# Side-chain swaps in an antibody Fv directed at a YbhB/YbcL family protein

The target was a YbhB/YbcL family Raf kinase inhibitor-like protein.

Target sequence: MKLKSEDFVDNGSIPSEFTCDGRDVSPQLSWEDVPEKTKSFALAVTDPDCPIGTWIHWLVYDISKDMREIERESLPEGTKEVDNDFGKKSYGGPCPPSGTHRYFFTLYALDTEHLEGVNKRNFIEKVEKHTIEKAEIKGLYRRQ

Starting Fv, numbered sequentially along each chain: VH: QITLKESGPTLVKPTQTLTLTCTVSGFSVTEYIVHWIRQPPGKALEWLGVINDKGDTLYNAAFMSRLTITKDNSKNQVVLTMNNMDPVDTATYYCARSTQYDLYPQYWGQGTLVTVSS VL: DIQMTQSPSSLSASVGDRVTITCKASQDIGENVAWYQQKPGKAPKLLIYDADERFTGVPDRFSGSGYGTDFTFTISSLQPEDIATYFCQQYTSFTYTFGQGTKLEIK

Modelled complex:
């Protein structure tokens, strides 16, 4: 499985439009080479470089097995979100307190159509339990 | 049996540098995040800053010009250094632990009172 | 910085009473509130995190609620050992801030 974006390349800079220095909206994502047994997808956006702890920027699940793209500033019908570390059930863009941070966009192909009882604290554990395969791209950002 | 213990001078003169040591047991400073927080007498707690498992730091902007947090992994210790002390810096100083995923401090030391006076 | 304003600043109640303390954030912080108990001369103890989750070993008479800017901490039936100062803390921003505290006394 391969994950890419129209808005940034792997190891490339994330445009300020998708960050706290701009419109703070989610970038475009698309993927291919999906395992045949896939019943849904989940997505996590995390910053492991934050000194105060790994910062959760976006948690998304129940993405339809037929989806191959998430458009800018949008989510597919039937998709669910969990609170991020900014206290919002939405995308929160890069906003590093200092320096250049790595922002990991990780897509999970799951063997179940729906996840139950999902929250910020158990999201990764529940998702990984059902993961067939994952794909990841990394964006970089430093405050403008 | 998670414990944190602050140690250092209890009296500092204005303009001097304060150095406090947080000695921890029951966990490793290579695996957890340690915060420094202070409480001026009769006032709200003030978050000073943090050092994480990798040694990266983040400081409250109000203190960052005179604040340094370091650690010694072999001694399981975290050190607070605060320059140019003033009587308004009189407070009880605490160290506290959080994890990479639970962003709130969970376990706190008993604190040490530092008085800044001439 | 995000300001956390507590009310009331002090409170006197009888054993068995229901006690309610509020905390208001200067901006939307979602559920990112912790509540602490601090007894005189002692370190703060975490009671509630994520607005409504009890920390390990905390008695179920302690509870929290709220989302966004308005948060409530409740002791359902006050016990003698609950004499303390209680305060909230936000962790939505990279600079943590605390409420000024509520001193709770038994009549």
């Amino acid at each position: 499985m391969k994950l890419k974006s129209e808005d940034f390349v792997d190891n490339g800079s994330i445009p300020s439009e998708f960050t706290c220095d701009g419109r703070d909206v989610s970038p475009q994502l698309s993927w291919e080479d999906v395992p045949e047994k896939t019943k849904s997808f989940a997505l996590a956006v995390t910053d492991p470089d934050c000194p105060i702890g790994t910062w959760i920027h976006w948690l998304v699940y129940d993405i339809s097995k037929d989806m191959r793209e998430i458009e800018r500033e949008s989510l597919p019908e039937g998709t669910k979100e969990v609170d991020n570390d900014f206290g919002k059930k939405s995308y929160g863009g890069p906003c590093p307190p200092s320096g250049t941070h790595r922002y990991f966009f990780t897509l999970y192909a799951l063997d179940t159509e729906h996840l139950e009882g999902v929250n910020k604290r158990n999201f990764i554990e529940k998702v990984e339990k059902h993961t067939i395969e994952k794909a990841e791209i990394k964006g970089l950002y430093r405050r403008q | 049996q998670i414990t944190l213990k602050e140690s250092g001078p209890t009296l500092v003169k204005p303009t001097q540098t304060l150095t406090l040591t947080c000695t921890v047991s029951g966990f490793s400073v290579t695996e957890y995040i340690v915060h420094w927080i202070r409480q001026p007498p009769g006032k709200a707690l003030e978050w000073l800053g943090v050092i994480n498992d990798k040694g990266d730091t983040l400081y409250n902007a109000a203190f960052m010009s005179r604040l340094t947090i370091t650690k010694d992994n072999s001694k399981n210790q975290v050190v607070l250094t605060m320059n140019n002390m003033d009587p308004v810096d009189t407070a009880t100083y605490y160290c506290a632990r959080s994890t990479q995923y639970d962003l709130y401090p969970q376990y706190w030391g008993q604190g040490t009172l530092v008085t800044v006076s001439s | 910085d995000i300001q956390m304003t507590q009310s009331p600043s002090s409170l006197s109640a009888s054993v068995g009473d229901r006690v309610t303390i509020t905390c208001k954030a200067s901006q939307d912080i979602g559920e990112n509130v912790a509540w602490y108990q601090q007894k005189p001369g002692k370190a703060p103890k975490l009671l509630i995190y994520d607005a409504d989750e009890r920390f390990t070993g905390v008695p179920d008479r302690f509870s929290g609620s709220g989302y966004g800017t308005d948060f409530t901490f409740t002791i359902s039936s006050l016990q003698p050992e609950d004499i303390a100062t209680y305060f909230c803390q936000q962790y939505t921003s990279f600079t943590y801030t605390f409420g000024q505290g509520t001193k709770l006394e038994i009549k």

Nothing here was measured; all structures and outcomes are computed predictions.

## Light-chain CDR1 and the CDR3 loops

The first step was light-chain G30H. The resulting complex was predicted to be far less tightly bound than that of the starting design. The glycine, in CDR1, had only grazed target G87, and the histidine variant could not be placed on the target with confidence, so there were no new contacts to compare. Glycine fits tight spaces and adopts backbone angles that are difficult for other residues, and either property may have mattered. The swap was discarded.

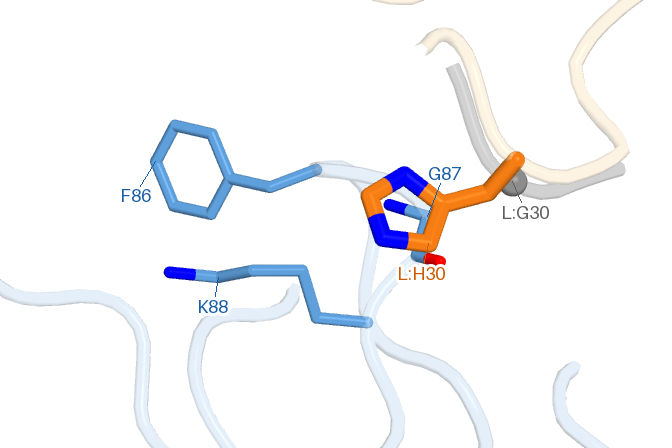
Light-chain G30H beside target F86, G87 and K88, with the old side chain in gray, the new one in orange and target residues in blue. The close-ups each come from a single predicted structure, whose polar contacts are dashed; the description keeps to bonds found in a majority of the models.

The second step combined heavy-chain D102E with light-chain F94Y, after which predicted affinity improved over the starting design. In heavy-chain CDR3, aspartate and glutamate alike made only marginal contact with target R121. In light-chain CDR3, the phenylalanine had rested against target C50, I52, W55 and P97. Tyrosine kept these neighbours, reached target F86 and C95, and hydrogen-bonded to the C95 backbone, while heavy-chain W47 lost contact with target I52. The added hydroxyl offered a plausible explanation, but neither swap could be credited alone. Both were carried forward.

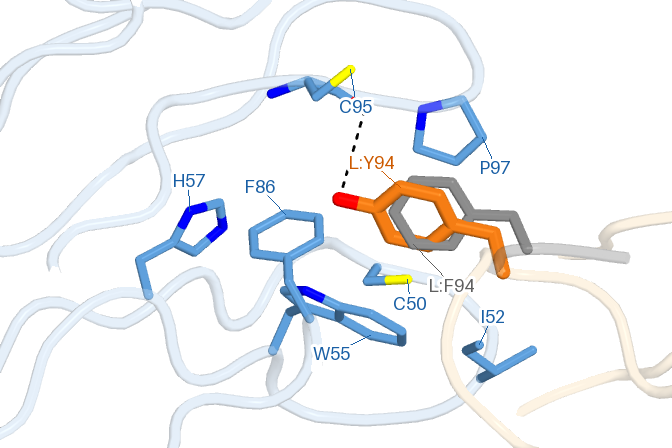
Light-chain F94Y among target C50, I52, W55, F86, C95 and P97.

## Around target P51 and I52

The third step paired heavy-chain I33M with light-chain I29L, and the prediction flagged a large possible loss of affinity relative to the best design so far. Each position lay in the CDR1 of its chain. The methionine touched target I52 as isoleucine had, and the leucine traded a faint contact with target G87 for one with F86.

Elsewhere, light-chain D28 gained a salt bridge to target K88, and light-chain E31 a backbone hydrogen bond to target G87. However, heavy-chain V50 left target P51, and heavy-chain Q100 and Y101 lost, respectively, a backbone hydrogen bond and a packing contact with target T54. This suggested a shift toward the light-chain side at the heavy chain's expense, though which swap was responsible remained unresolved. Neither was kept.

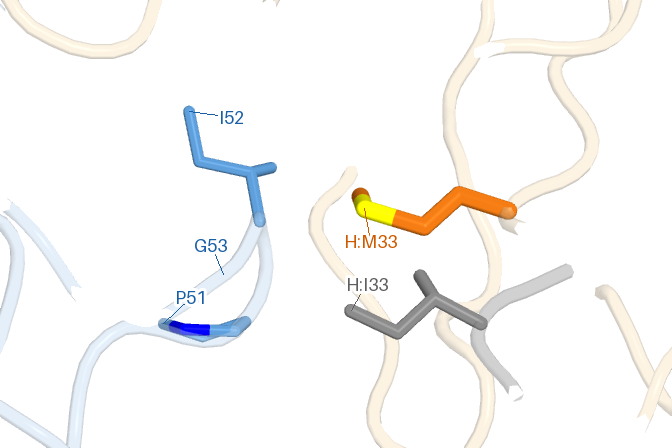
Heavy-chain I33M near target P51, I52 and G53.

Binding was next evaluated for heavy-chain V50F, which was predicted to hurt it severely. Both valine and phenylalanine at this CDR2 position lay against target P51 and I52. With the larger ring, heavy-chain Q100 and Y101 lost the same T54 contacts on the target as in the previous step, and Y101 also lost its backbone hydrogen bond to target R121. New interactions of heavy-chain E102 with target R121, and of light-chain E31 with target G87, did not compensate. The extra bulk probably disturbed the seating of the target loop, and valine was retained.

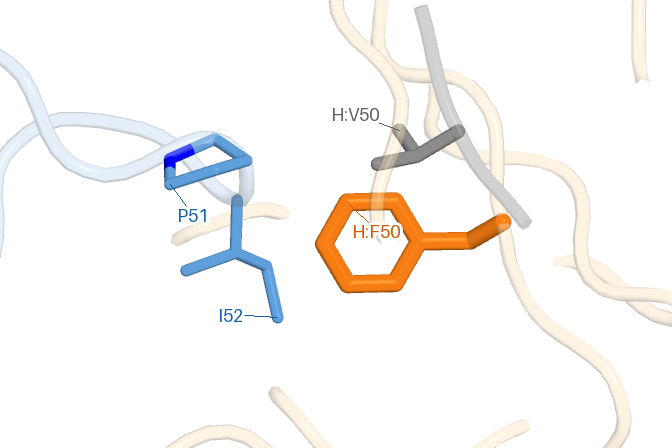
Heavy-chain V50F with target P51 and I52.

## The CDR3 loops at target T54 and W55

The fifth step was heavy-chain Y101H. With this swap included, the binder was expected to track the best design so far closely. Histidine, like tyrosine, leaned on target T54 and hydrogen-bonded through its backbone to target R121. A backbone bond needs no particular side chain, and the smaller ring apparently covered the threonine well enough. Tyrosine stayed in place.

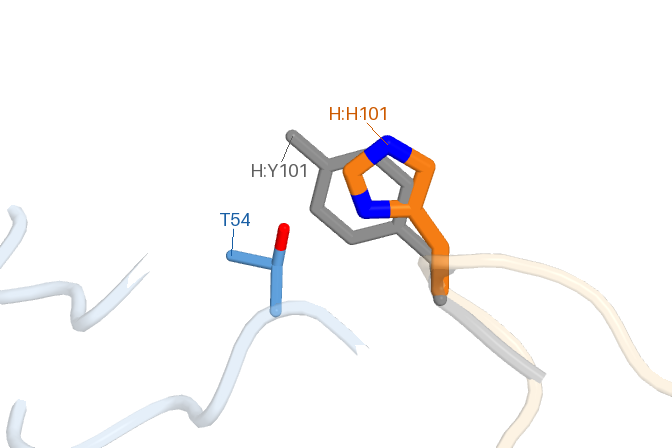
Heavy-chain Y101H beside target T54.

The sixth step, heavy-chain L103H, gave a complex predicted to be more tightly bound than that of the best design so far. Leucine had sat against target G53, W55 and D85. Histidine contacted target I52, W55 and D85 and added a hydrogen bond to the backbone of T54. Its flat, polar ring seemed to suit a site where an aromatic side chain lay beside an acid and an accessible backbone. Light-chain framework residue Y67 also gained a hydrogen bond to the backbone of target G87, while light-chain Y94 drew away from target I52. The swap was adopted.

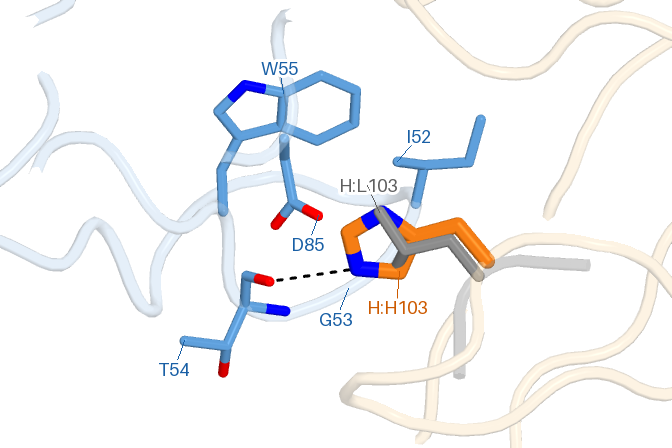
Heavy-chain L103H among target I52, G53, T54, W55 and D85.

The seventh step was the reversion light-chain Y94F, after which computed affinity was essentially unchanged. Phenylalanine gave up target C95, including the backbone hydrogen bond, but regained I52 and kept C50, W55 and P97. The hydroxyl therefore appeared dispensable, at least once heavy-chain H103 was present, which cautioned against attributing the second step's gain to that bond. The design kept its tyrosine.

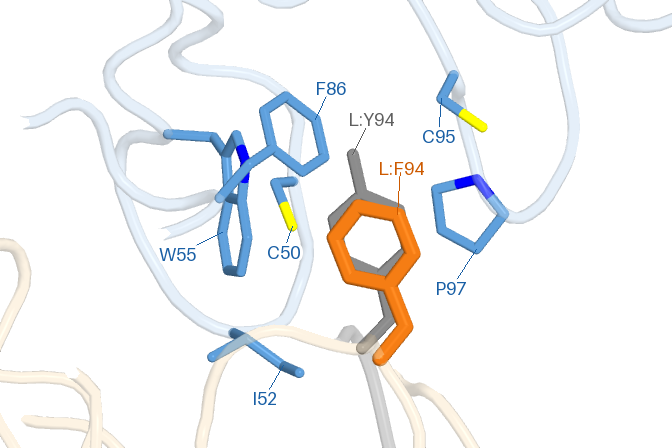
Light-chain Y94F with target C50, I52, W55, F86, C95 and P97.

## Heavy-chain CDR1 and CDR2

The eighth step, heavy-chain H35W, was flagged by the prediction as a possible loss of affinity. The CDR1 histidine had made no consistent contact with the target at this stage, whereas tryptophan reached target I52. Heavy-chain I33, E102 and H103 gained interactions as well. Against this, heavy-chain V50 left target P51, and the hydrogen bonds from heavy-chain Q100 and light-chain Y94 to the backbones of target T54 and C95 disappeared. As with heavy-chain V50F, a large ring near target I52 may have displaced more useful contacts than it added. Histidine was retained.

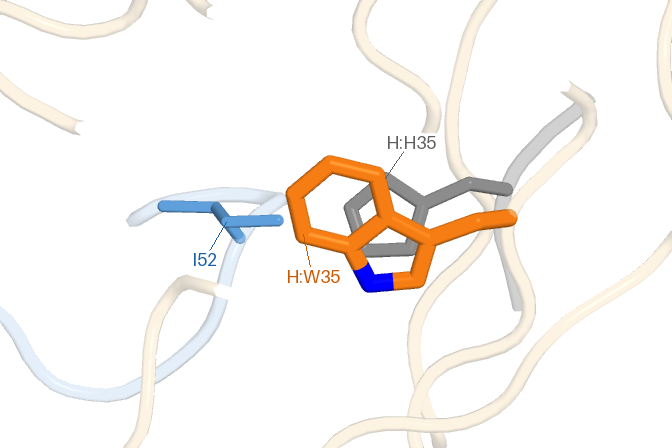
Heavy-chain H35W next to target I52.

Binding was then evaluated for heavy-chain D56Y, which was predicted neither to help nor to hurt. The CDR2 aspartate had touched target P51, and tyrosine extended this contact to D49. Heavy-chain N52 moved its hydrogen bond from the backbone of target P51 to that of C50, and target I52 gained heavy-chain I33 as a partner while losing heavy-chain V50. These exchanges seemed to cancel, and the swap was not carried forward.

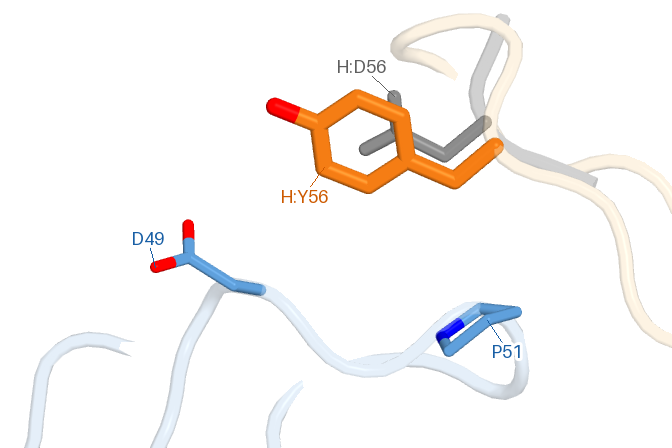
Heavy-chain D56Y alongside target D49 and P51.

## Light-chain CDR1 at target D83 and K120

The tenth step introduced light-chain E31Y. A binder carrying it was expected to stay level with the best design so far. The glutamate had placed its negative charge near that of target D83, whereas the neutral tyrosine lay against target D83 and K120. The contacts did not explain why removing this apparent repulsion brought no benefit, although water or the nearby lysine might already have softened it. Glutamate remained.

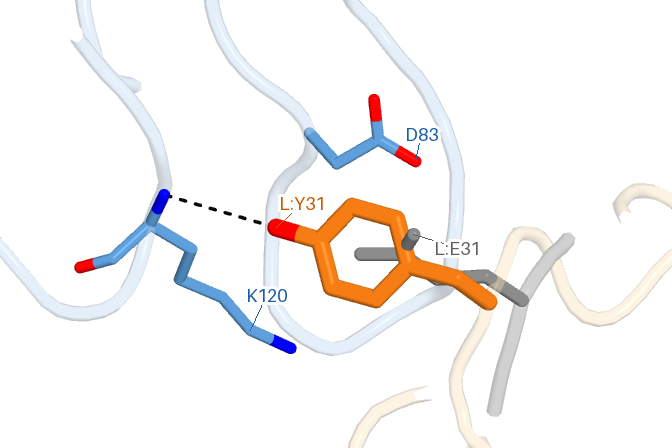
Light-chain E31Y with target D83 and K120.

The eleventh step was light-chain N32W, whose modelled complex was about as tight as that of the best design so far. Asparagine had hydrogen-bonded to target K120 and the backbone of D85. Tryptophan instead spread across target D83, D85 and K120 and bonded to the backbone of N84. Heavy-chain H103 lost contact with target I52, and light-chain Y67 lost its bond to target G87. The broader contact apparently only repaid what was given up, and asparagine was kept.

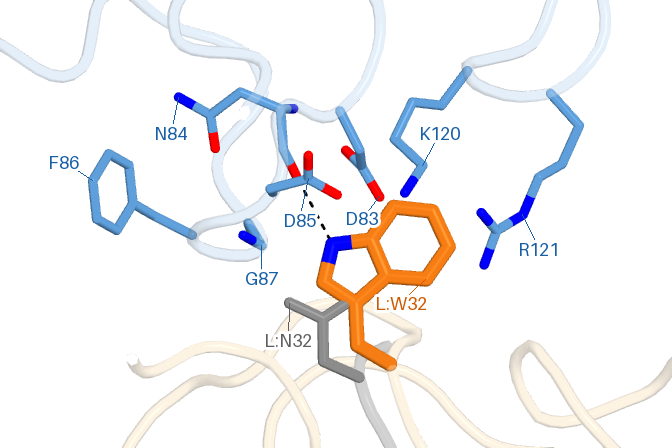
Light-chain N32W near target D83, N84, D85 and K120.

## The CDR3 loops along target I52 to W55

The twelfth step was light-chain Y96P, after which predicted affinity improved. Tyrosine and proline both contacted target I52, and the only change noted elsewhere was that heavy-chain H103 no longer did. The contacts thus left the gain unexplained. Proline may have stiffened light-chain CDR3, or its compact ring may have left more room for the target isoleucine. The swap joined the best design so far.

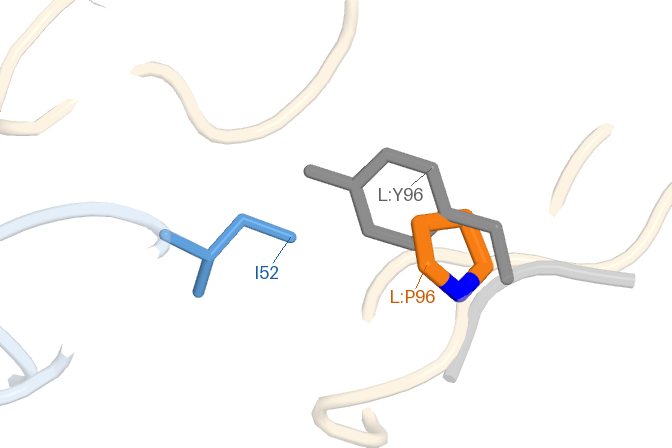
Light-chain Y96P beside target I52.

The thirteenth step, heavy-chain H103M, raised a computed flag for possible affinity loss. Histidine by then lay against target G53, W55 and D85 and still bonded to the T54 backbone. Methionine preserved that packing and added target I52, but lacked the hydrogen bond. Heavy-chain Q100 and K54 also lost bonds to the backbones of target T54 and P48, and heavy-chain Y101 left target I56. New packing from heavy-chain W47, L58 and Q100 seemed a poor substitute, and the swap was rejected.

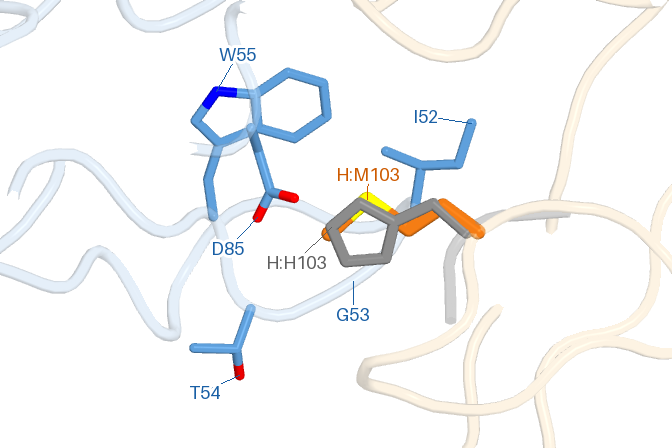
Heavy-chain H103M among target I52, G53, T54, W55 and D85.

Binding was also evaluated for heavy-chain H103I, which was predicted to weaken it. Of the histidine's target partners, the branched isoleucine retained only W55. Heavy-chain N52, K54 and Q100 lost hydrogen bonds to the target backbone, although heavy-chain W47 and Q100 gained packing contacts. Leucine, methionine and isoleucine had now each fared worse than histidine, consistent with a site that rewarded a hydrogen-bonding ring over hydrophobicity alone. Histidine stayed.

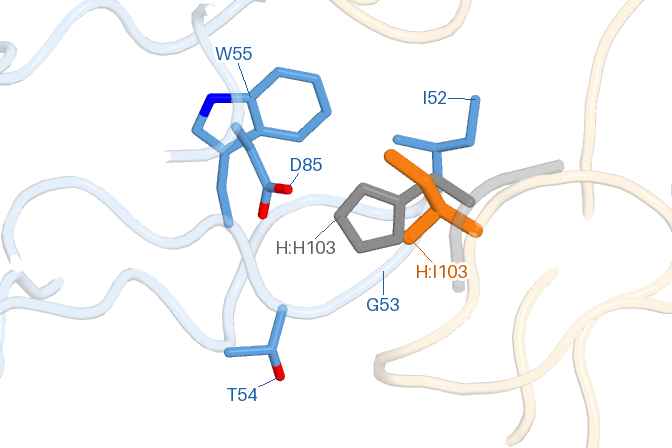
Heavy-chain H103I with target I52, G53, T54, W55 and D85.

## The interface as a whole

The best design overall came from the twelfth step and carried heavy-chain D102E and L103H with light-chain F94Y and Y96P. It was predicted to bind far better than the starting design, and its interface was modelled with confidence.

Final sequence: VH: QITLKESGPTLVKPTQTLTLTCTVSGFSVTEYIVHWIRQPPGKALEWLGVINDKGDTLYNAAFMSRLTITKDNSKNQVVLTMNNMDPVDTATYYCARSTQYEHYPQYWGQGTLVTVSS VL: DIQMTQSPSSLSASVGDRVTITCKASQDIGENVAWYQQKPGKAPKLLIYDADERFTGVPDRFSGSGYGTDFTFTISSLQPEDIATYFCQQYTSYTPTFGQGTKLEIK

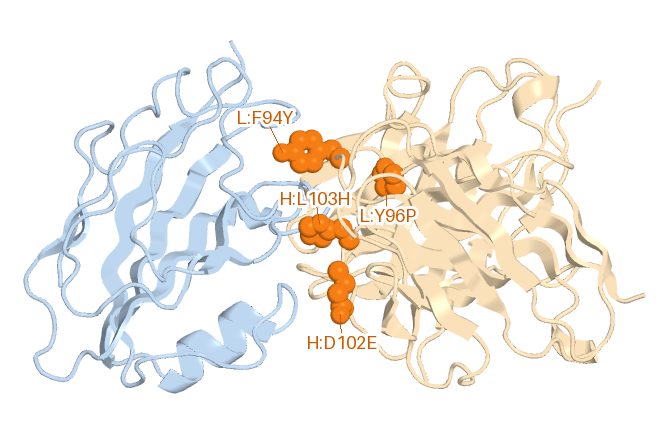
The whole final complex, with the target in pale blue, the binder in pale orange and the side chains that differ from the start as orange spheres.

The predictions favored a binder that enclosed target P51 to W55 with modestly sized side chains and hydrogen-bonded to its backbone. Heavy-chain H35, V50 and L58 and light-chain P96 surrounded target P51 and I52, while heavy-chain N52, Q100 and H103 supplied the bonds. The clearest preference was for histidine at heavy-chain 103. Either ring tested served at light-chain 94 and at heavy-chain 101. On the flank, light-chain N32 bonded to target D85 and K120, and light-chain D50 paired with target R121, although that salt bridge was never tested by a swap.

Larger aromatics at heavy-chain 56 and light-chain 31 and 32 were tolerated without predicted benefit. The predictions argued against bulky rings at heavy-chain 35 and 50, nonpolar side chains at heavy-chain 103, histidine at light-chain 30, and the pairing of heavy-chain I33M with light-chain I29L. More broadly, they disfavored gaining contacts at the cost of hydrogen bonds to the backbone of target T54.